Q: What is the target?

A: It is a bacterial DUF2384 domain-containing protein, possibly just one domain of it. The site is a mostly helical surface with a few loop residues.

Q: Here is the target sequence: MDFNPHIMRDIFDKAAALHNGDKDKASEWMTSPNADFNGYAPLNICKPYEGAVKVDQYLTHKLAQKNNR
The starting binder is this nanobody: EVQLLESGGGLVQPGGSLRLSCAASGRTDSIYLMGWFRQAPGKGREFVATILTFVDEAYYGDSVKGRFTISRDNSKNTAYLQMNSLRAEDTAVYYCAAATTTTGKRSRPSGYNYWGQGTQVTVSS

Structure prediction before any mutation:
Amino acid sequence: MDFNPHIMRDIFDKAAALHNGDKDKASEWMTSPNADFNGYAPLNICKPYEGAVKVDQYLTHKLAQKNNR
Amino acid sequence: EVQLLESGGGLVQPGGSLRLSCAASGRTDSIYLMGWFRQAPGKGREFVATILTFVDEAYYGDSVKGRFTISRDNSKNTAYLQMNSLRAEDTAVYYCAAATTTTGKRSRPSGYNYWGQGTQVTVSS
Repeated sequence: MDFNPHIMRDIFDKAAALHNGDKDKASEWMTSPNADFNGYAPLNICKPYEGAVKVDQYLTHKLAQKNNR
Repeated sequence: EVQLLESGGGLVQPGGSLRLSCAASGRTDSIYLMGWFRQAPGKGREFVATILTFVDEAYYGDSVKGRFTISRDNSKNTAYLQMNSLRAEDTAVYYCAAATTTTGKRSRPSGYNYWGQGTQVTVSS
């Protein structure tokens, strides 16, 4: 399945924001196994649109937590 | 499996330009990084440029910023490296590389699990 370009841009921008604008760390996060996604890399979760929605919601929540600090 | 085929290498004078192409075939739908490394004699593979396919974000090594441009065609199966203002120190074998499932960094060879055979670029008067 192909990535949806609009949600993937939002996801990448949120991942970069979580890493203080560091796009290197954002791309590493997207492609690294992640326990919060049952050991899958977030990018692999994003291939179906419903998976991308879950990653987007996860990042929105993490950014809210970070900003409350 | 992914196969990568480079073309466009050759001999060019300092200040000149070349355009490298990398055609991907096989299971290309999983490629999330597609890029270029280079290796001069007696040196390791140096990061040149890569593109994150899902957002078309380009990244460059410090030695080539402002002179080289990476792009992809609309088919997403071919990456290009436009090399301008070439210098003698750009002489190297240029390798196309792709990543599908690896966990390495995009600026390191270990981040890529498919490699082309290389194309020689020689910058000489």
How do they meet?

A: With each chain numbered sequentially, not by an antibody scheme, the binder's CDR2 loop lies against the target's Arg9, Phe12 and Lys23, CDR1 reaches Thr31 and Leu43, and CDR3 reaches Asp24. All structures and binding effects here are computed from modelled interfaces, not measured.

Q: In the first round, after T101V+T102V in CDR3, does predicted binding go down?

A: No, it goes up, making this the best design so far. Binder Thr102 only grazes the target's Thr31, whereas valine, with a methyl replacing the hydroxyl, packs against Thr31 and Asn44. Position 101 makes no steady contact either way. Better packing is a plausible cause, though the mutations are not separated.

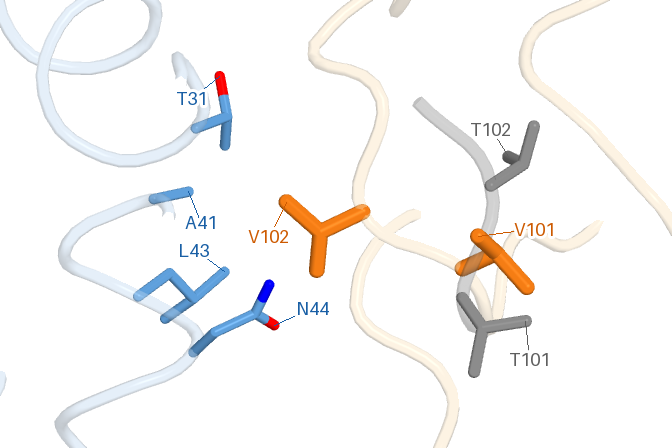
T101V+T102V near target Thr31 and Asn44, with old side chains gray, new ones orange and target residues blue. Here and below, any dashes link polar atoms that lie close in one sampled model; the text follows the consensus of the predictions, so the two can differ.

Q: With S30Y in CDR1 and F54L in CDR2, is the binder predicted to be less sticky?

A: Yes, far less, so both are dropped. Binder Ser30 only brushes the target's Lys47, but Phe54 nestles among Phe3, Met8, Phe12, Met30 and Leu43. Losing that ring may matter, but the variant cannot be placed reliably, so its contacts are unknown.

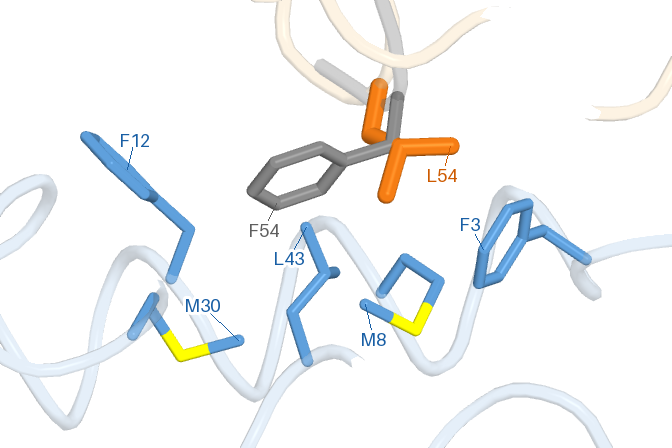
F54L among target Phe3, Met8, Phe12, Met30 and Leu43.

Q: Does S30L+Y59F, in CDR1 and CDR2, weaken or strengthen the modelled grip?

A: It strengthens it, and both carry forward. Binder Leu30 merely skims the target's Met1. Phe59 gives up tyrosine's hydrogen bond to the target's Lys23 backbone but packs against Lys23, Asp24 and Ser27, while binder Leu52 also reaches Ser27. Broader packing may outweigh the lost bond.

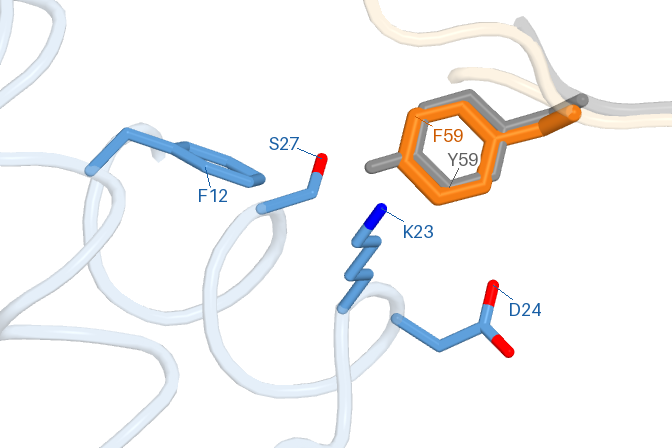
Y59F beside target Lys23, Asp24 and Ser27.

Q: Does V55L+F59D in CDR2 hurt or help predicted binding?

A: It hurts greatly and is discarded. The pose shifts, and binder position 55 loses its packing on the target's Met8 and its backbone hydrogen bond to Arg9. Asp59 keeps none of the ring's contacts, perhaps because a negative charge is unwelcome near the target's Asp24.

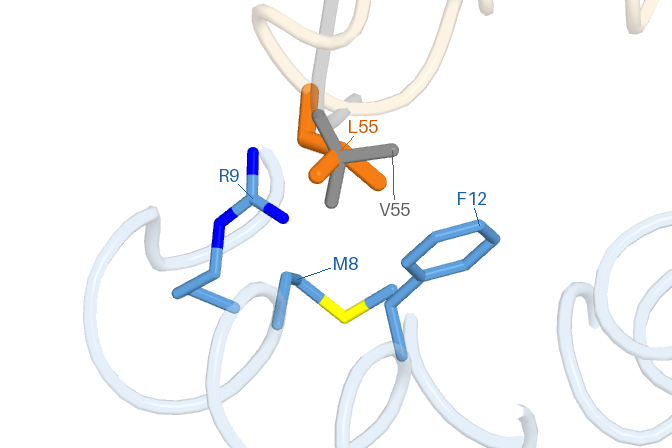
V55L beside target Met8, Arg9 and Phe12.

Q: After L30I in CDR1 and G104L in CDR3, does computed binding fall?

A: Yes, and neither stays. Binder Ile30 loses the faint touch on the target's Met1. Position 104 goes from grazing Thr31 to grazing Asp24 and Glu28, poor partners for a greasy leucine. Binder Phe54, Phe59 and Val102 each lose packing, suggesting disturbed loops.

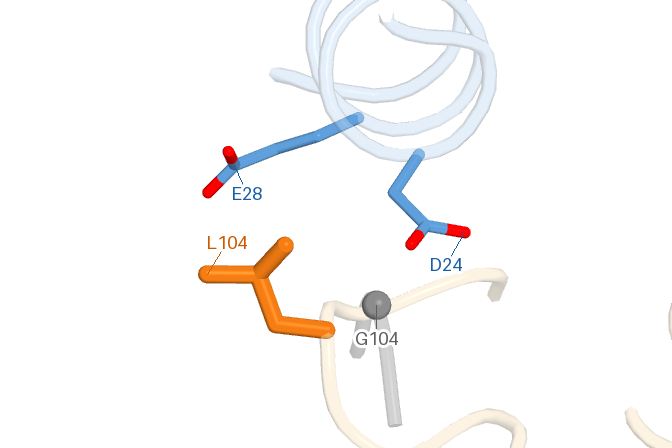
G104L near target Asp24 and Glu28.

Q: With D29E in CDR1 plus F54L, is the modelled binder less sticky?

A: Yes, much less, so the best design so far stands. Binder Glu29 loses only a slight touch on the target's Met1. Leu54 keeps Met8 and Leu43 but misses Phe3, Phe12 and Met30. Leucine probably underfills this hydrophobic patch, consistent with the earlier F54L pairing.

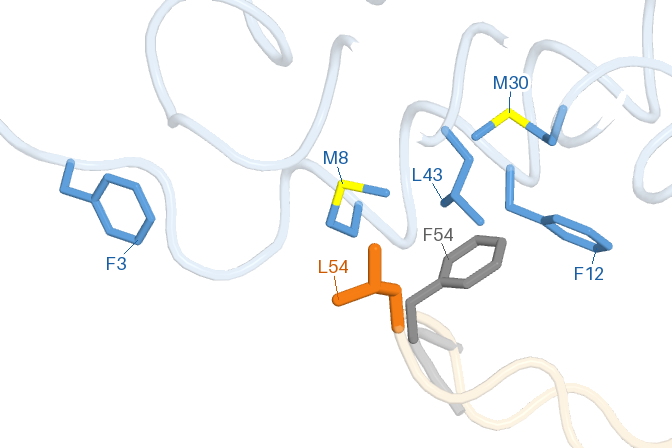
F54L against target Phe3, Met8, Phe12, Met30 and Leu43.

Q: Does D29T+R106W, in CDR1 and CDR3, weaken or strengthen the predicted grip?

A: It weakens it sharply and is set aside. Binder Thr29 gains packing on the target's Asp2, but Trp106 finds no steady partner where arginine packs and forms a salt bridge with Asp24. Losing that charge pair is the likelier cause.

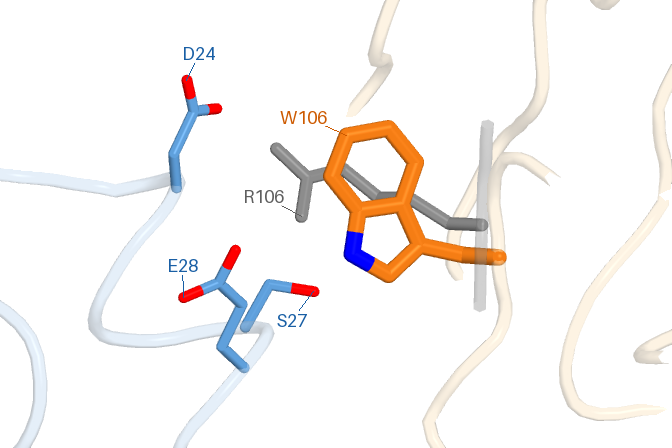
R106W near target Asp24, Ser27 and Glu28.

Q: Does Y32K in CDR1 hurt or help in the model?

A: It helps, and is kept. Like tyrosine, the binder's lysine packs against the target's Thr31 and Leu43, presumably through its carbon chain. Binder Phe54 gains Thr31, Val102 gains Ser27, and the backbone hydrogen bond to Arg9 passes from Val55 to Asp56. Other packing is lost, so the contacts do not clearly explain the gain.

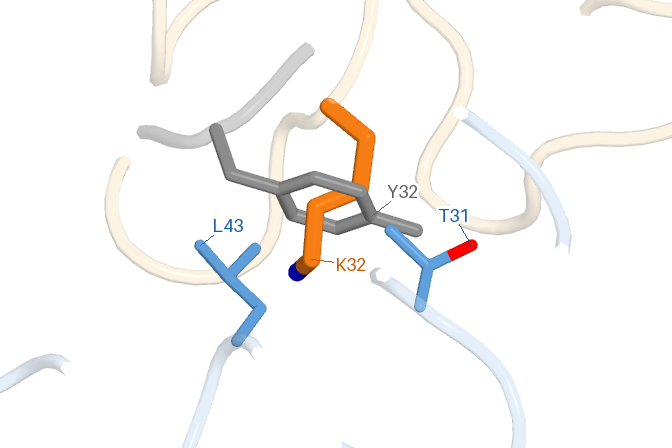
Y32K beside target Thr31 and Leu43.

Q: After F59L in CDR2 and V102H in CDR3, does predicted binding drop?

A: No, it rises, giving a new best design so far. Binder Leu59 lets go of the target's Lys23. His102 packs on Thr31 and Ser32, where valine meets Ser27, Glu28 and Thr31. Binder Arg106 trades packing on Asp24 for packing on Lys23 and adds a backbone hydrogen bond to Asp24. CDR3 may sit better, though neither mutation can be credited alone.

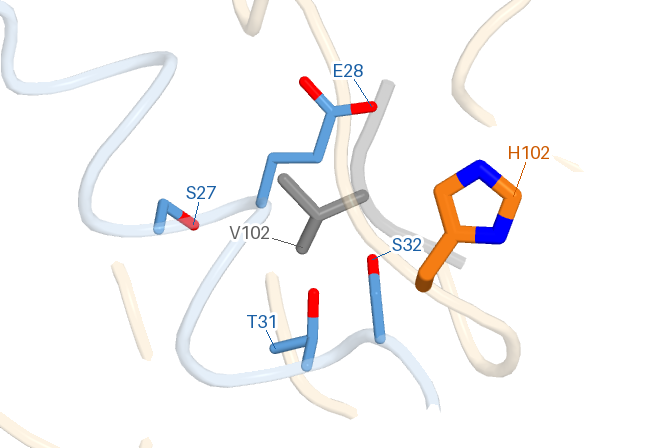
V102H near target Ser27, Glu28, Thr31 and Ser32.

Q: With L52M in CDR2 and K105R in CDR3, is the binder expected to be less sticky?

A: No, about equally sticky, so neither is adopted. Binder Met52, similarly hydrophobic, packs on the target's Phe12 and Ser27 as leucine does. Arg105 only grazes Asp24, losing lysine's salt bridge, but a new hydrogen bond from binder His102 to Asp24 may compensate.

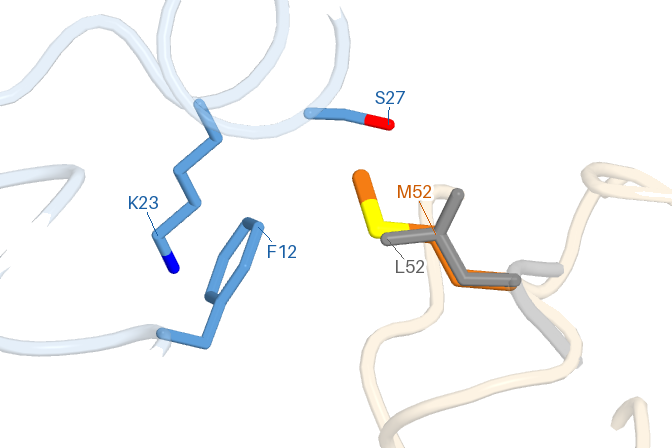
L52M beside target Phe12, Lys23 and Ser27.

Q: Does L52K+G104E, in CDR2 and CDR3, weaken or strengthen the computed grip?

A: It weakens it severely, and both are dropped. No trustworthy pose emerges, so explanations are tentative. The binder's lysine would bring charge to where Leu52 packs on the target's Phe12, and its glutamate would replace a glycine that skims the like-charged Asp24.

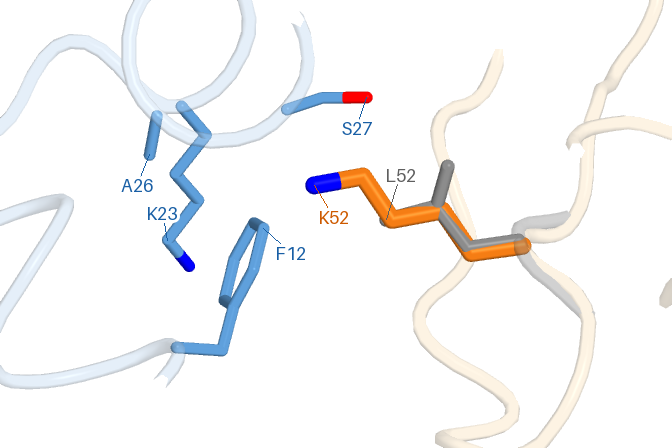
L52K near target Phe12, Lys23 and Ser27.

Q: Does T103R+K105R in CDR3 hurt or help predicted binding?

A: Neither, so the best design so far stays. Binder Thr103 hydrogen-bonds to the target's Ser27, Thr31 and Glu28 backbone, while Arg103 only brushes Glu28. Arg105 keeps the Asp24 salt bridge here, and binder Phe54 and His102 gain contacts. Those gains, or extra positive charge near acidic residues, may offset the loss.

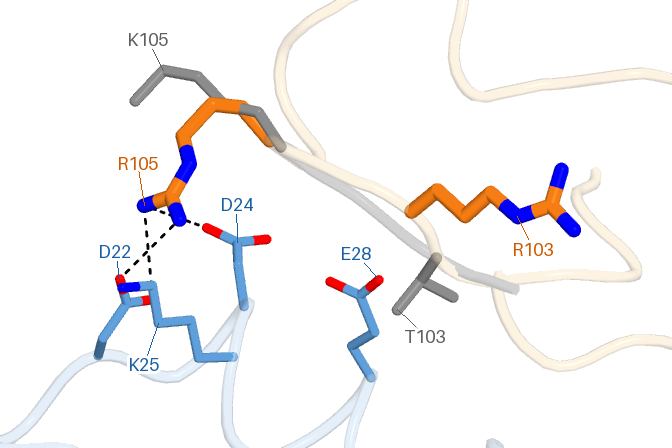
T103R+K105R near target Asp22, Asp24, Lys25 and Glu28.

Q: After V55I+E57D in CDR2, does modelled binding go down?

A: Yes, steeply, and the pair is rejected. Binder Ile55 adds the target's Met8 to valine's contacts with Arg9 and Phe12. Asp57, though shorter than glutamate, retains salt bridges to Arg9 and Lys23. The contacts do not explain this drop.

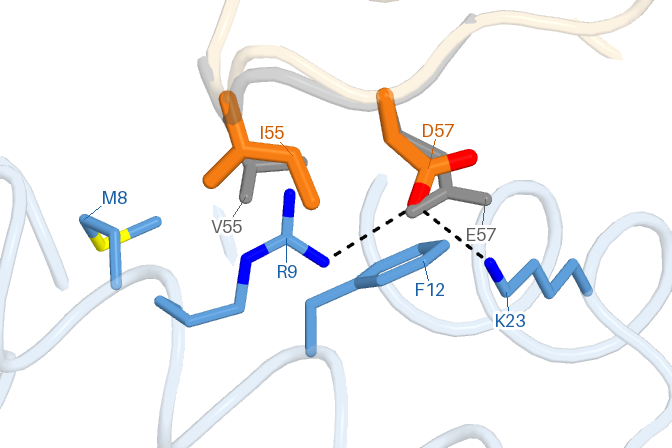
V55I+E57D beside target Met8, Arg9, Phe12 and Lys23.

Q: With D56N in CDR2 and T103G in CDR3, is the binder predicted to be less sticky?

A: Yes, so neither carries forward. Binder Asn56 keeps the backbone hydrogen bond to the target's Arg9 but lacks aspartate's charge. Gly103 loses threonine's hydrogen bonds and just grazes Glu28. Unlike arginine there, glycine offers no charge in return and may loosen the loop.

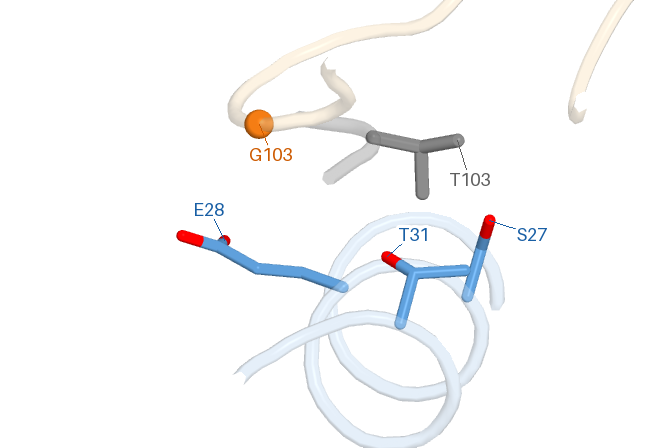
T103G near target Ser27, Glu28 and Thr31.

Q: Does K105T in CDR3 weaken or strengthen the expected grip?

A: It weakens it, so binder Lys105 stays. Short, neutral threonine only skims the target's Asp24, where lysine forms a salt bridge. Since both arginine variants hold level, with or without that bridge, nearby positive charge may be what counts.

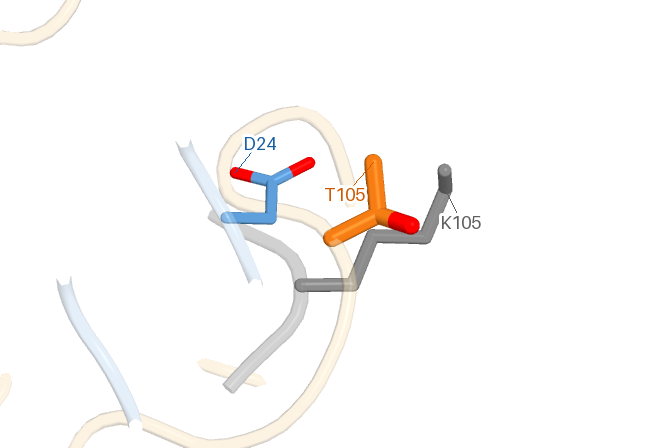
K105T beside target Asp24.

Q: Does K32R+R106K, in CDR1 and CDR3, hurt or help computed binding?

A: It hurts badly and is discarded. Binder Arg32 keeps the target's Leu43 but loses Thr31 and approaches the like-charged Lys47. Lys106 hydrogen-bonds to Ser27, abandoning arginine's hold on Lys23 and Asp24. Preserving charge does not preserve these contacts.

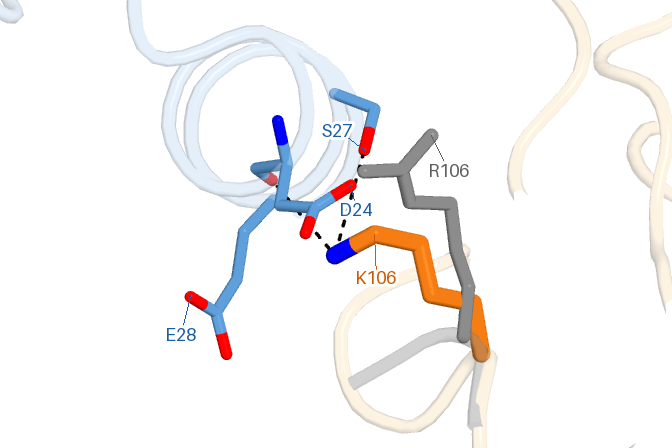
R106K near target Asp24, Ser27 and Glu28.

Q: After R106H in CDR3, does predicted binding decline?

A: Yes, by a lot, so binder Arg106 remains. Histidine packs and hydrogen-bonds with the target's Asp24 and Ser27, but the salt bridge disappears and the pose shifts. This single mutation suggests that arginine's reach and charge anchor the loop, as the tryptophan and lysine variants also imply.

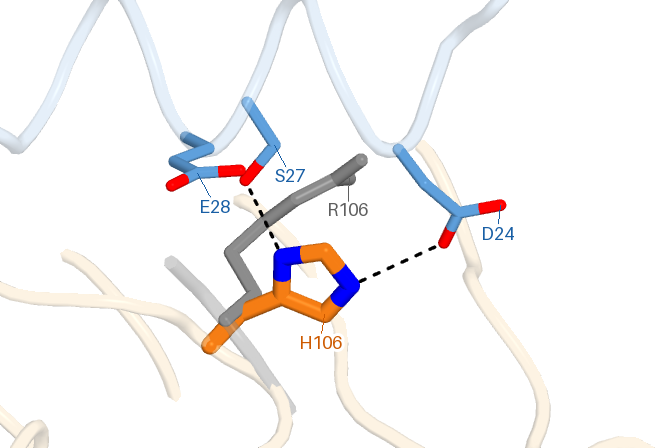
R106H beside target Asp24, Ser27 and Glu28.

Q: With E57L in CDR2, is the modelled binder less sticky?

A: Yes, far less, and it is dropped. Binder Glu57 forms salt bridges with the target's Arg9 and Lys23 and packs on Phe12. The leucine variant has no dependable pose, plausibly because a hydrocarbon cannot satisfy those two positive charges.

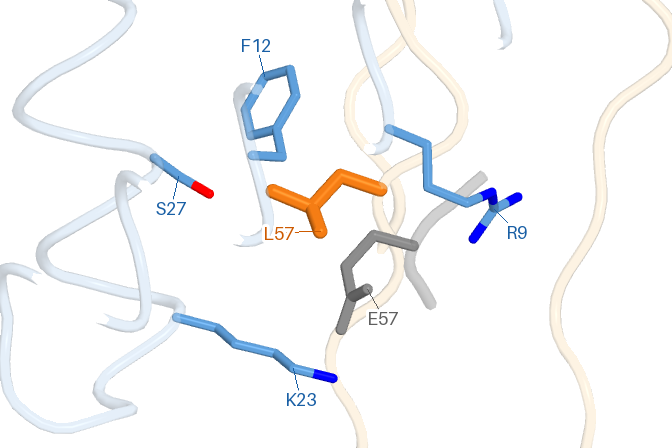
E57L near target Arg9, Phe12 and Lys23.

Q: Does D56T+H102Y, in CDR2 and CDR3, weaken or strengthen the predicted grip?

A: It weakens it and is not kept. Binder Thr56 retains the backbone bond to the target's Arg9 without aspartate's charge. Tyr102 keeps Thr31, trades Ser32 for Ser27 and Glu28, and hydrogen-bonds to Asp24. Binder Arg106 loses its Lys23 packing and backbone bond to Asp24, so the larger ring may unsettle it.

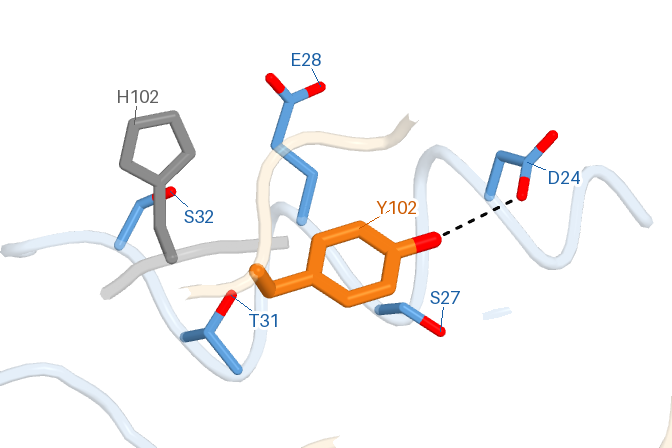
H102Y near target Asp24, Ser27, Glu28, Thr31 and Ser32.

Q: Which design is best overall?

A: The one from round nine, carrying S30L+Y32K+Y59L+T101V+T102H. It is predicted to bind far better than the start, with a confidently modelled interface.
Its sequence is: EVQLLESGGGLVQPGGSLRLSCAASGRTDLIKLMGWFRQAPGKGREFVATILTFVDEALYGDSVKGRFTISRDNSKNTAYLQMNSLRAEDTAVYYCAAATVHTGKRSRPSGYNYWGQGTQVTVSS

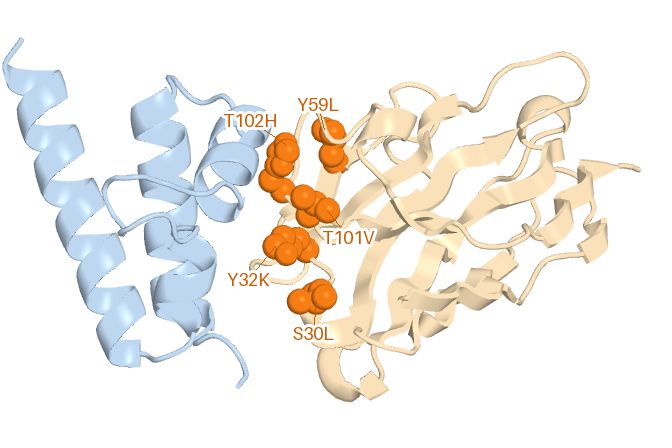
The final complex, with the target pale blue, the binder pale orange and side chains that differ from the start as orange spheres.

Q: What does this target want from a binder?

A: The predictions favor a hydrophobic CDR2 core flanked by matched charges. Binder Phe54 fills the patch around the target's Phe3, Met8, Met30 and Leu43, while Val55 and leucine or methionine at 52 cover Phe12. Binder Glu57 pairs with the target's Arg9 and Lys23, and Arg106, supported by a positive residue at 105, holds Asp24. Around the target's Thr31, they favor binder Lys32, His102 and Thr103, although arginine at 103 is tolerated alongside K105R. Position 59 needs no ring.

Single mutations argue against leucine at 57, threonine at 105 and histidine at 106. Paired mutations caution, less conclusively, against shrinking Phe54, enlarging Val55 or Gly104, shortening Glu57, neutralizing Asp56, or placing lysine at 52 or aspartate at 59. Even conservative swaps can be costly in these models.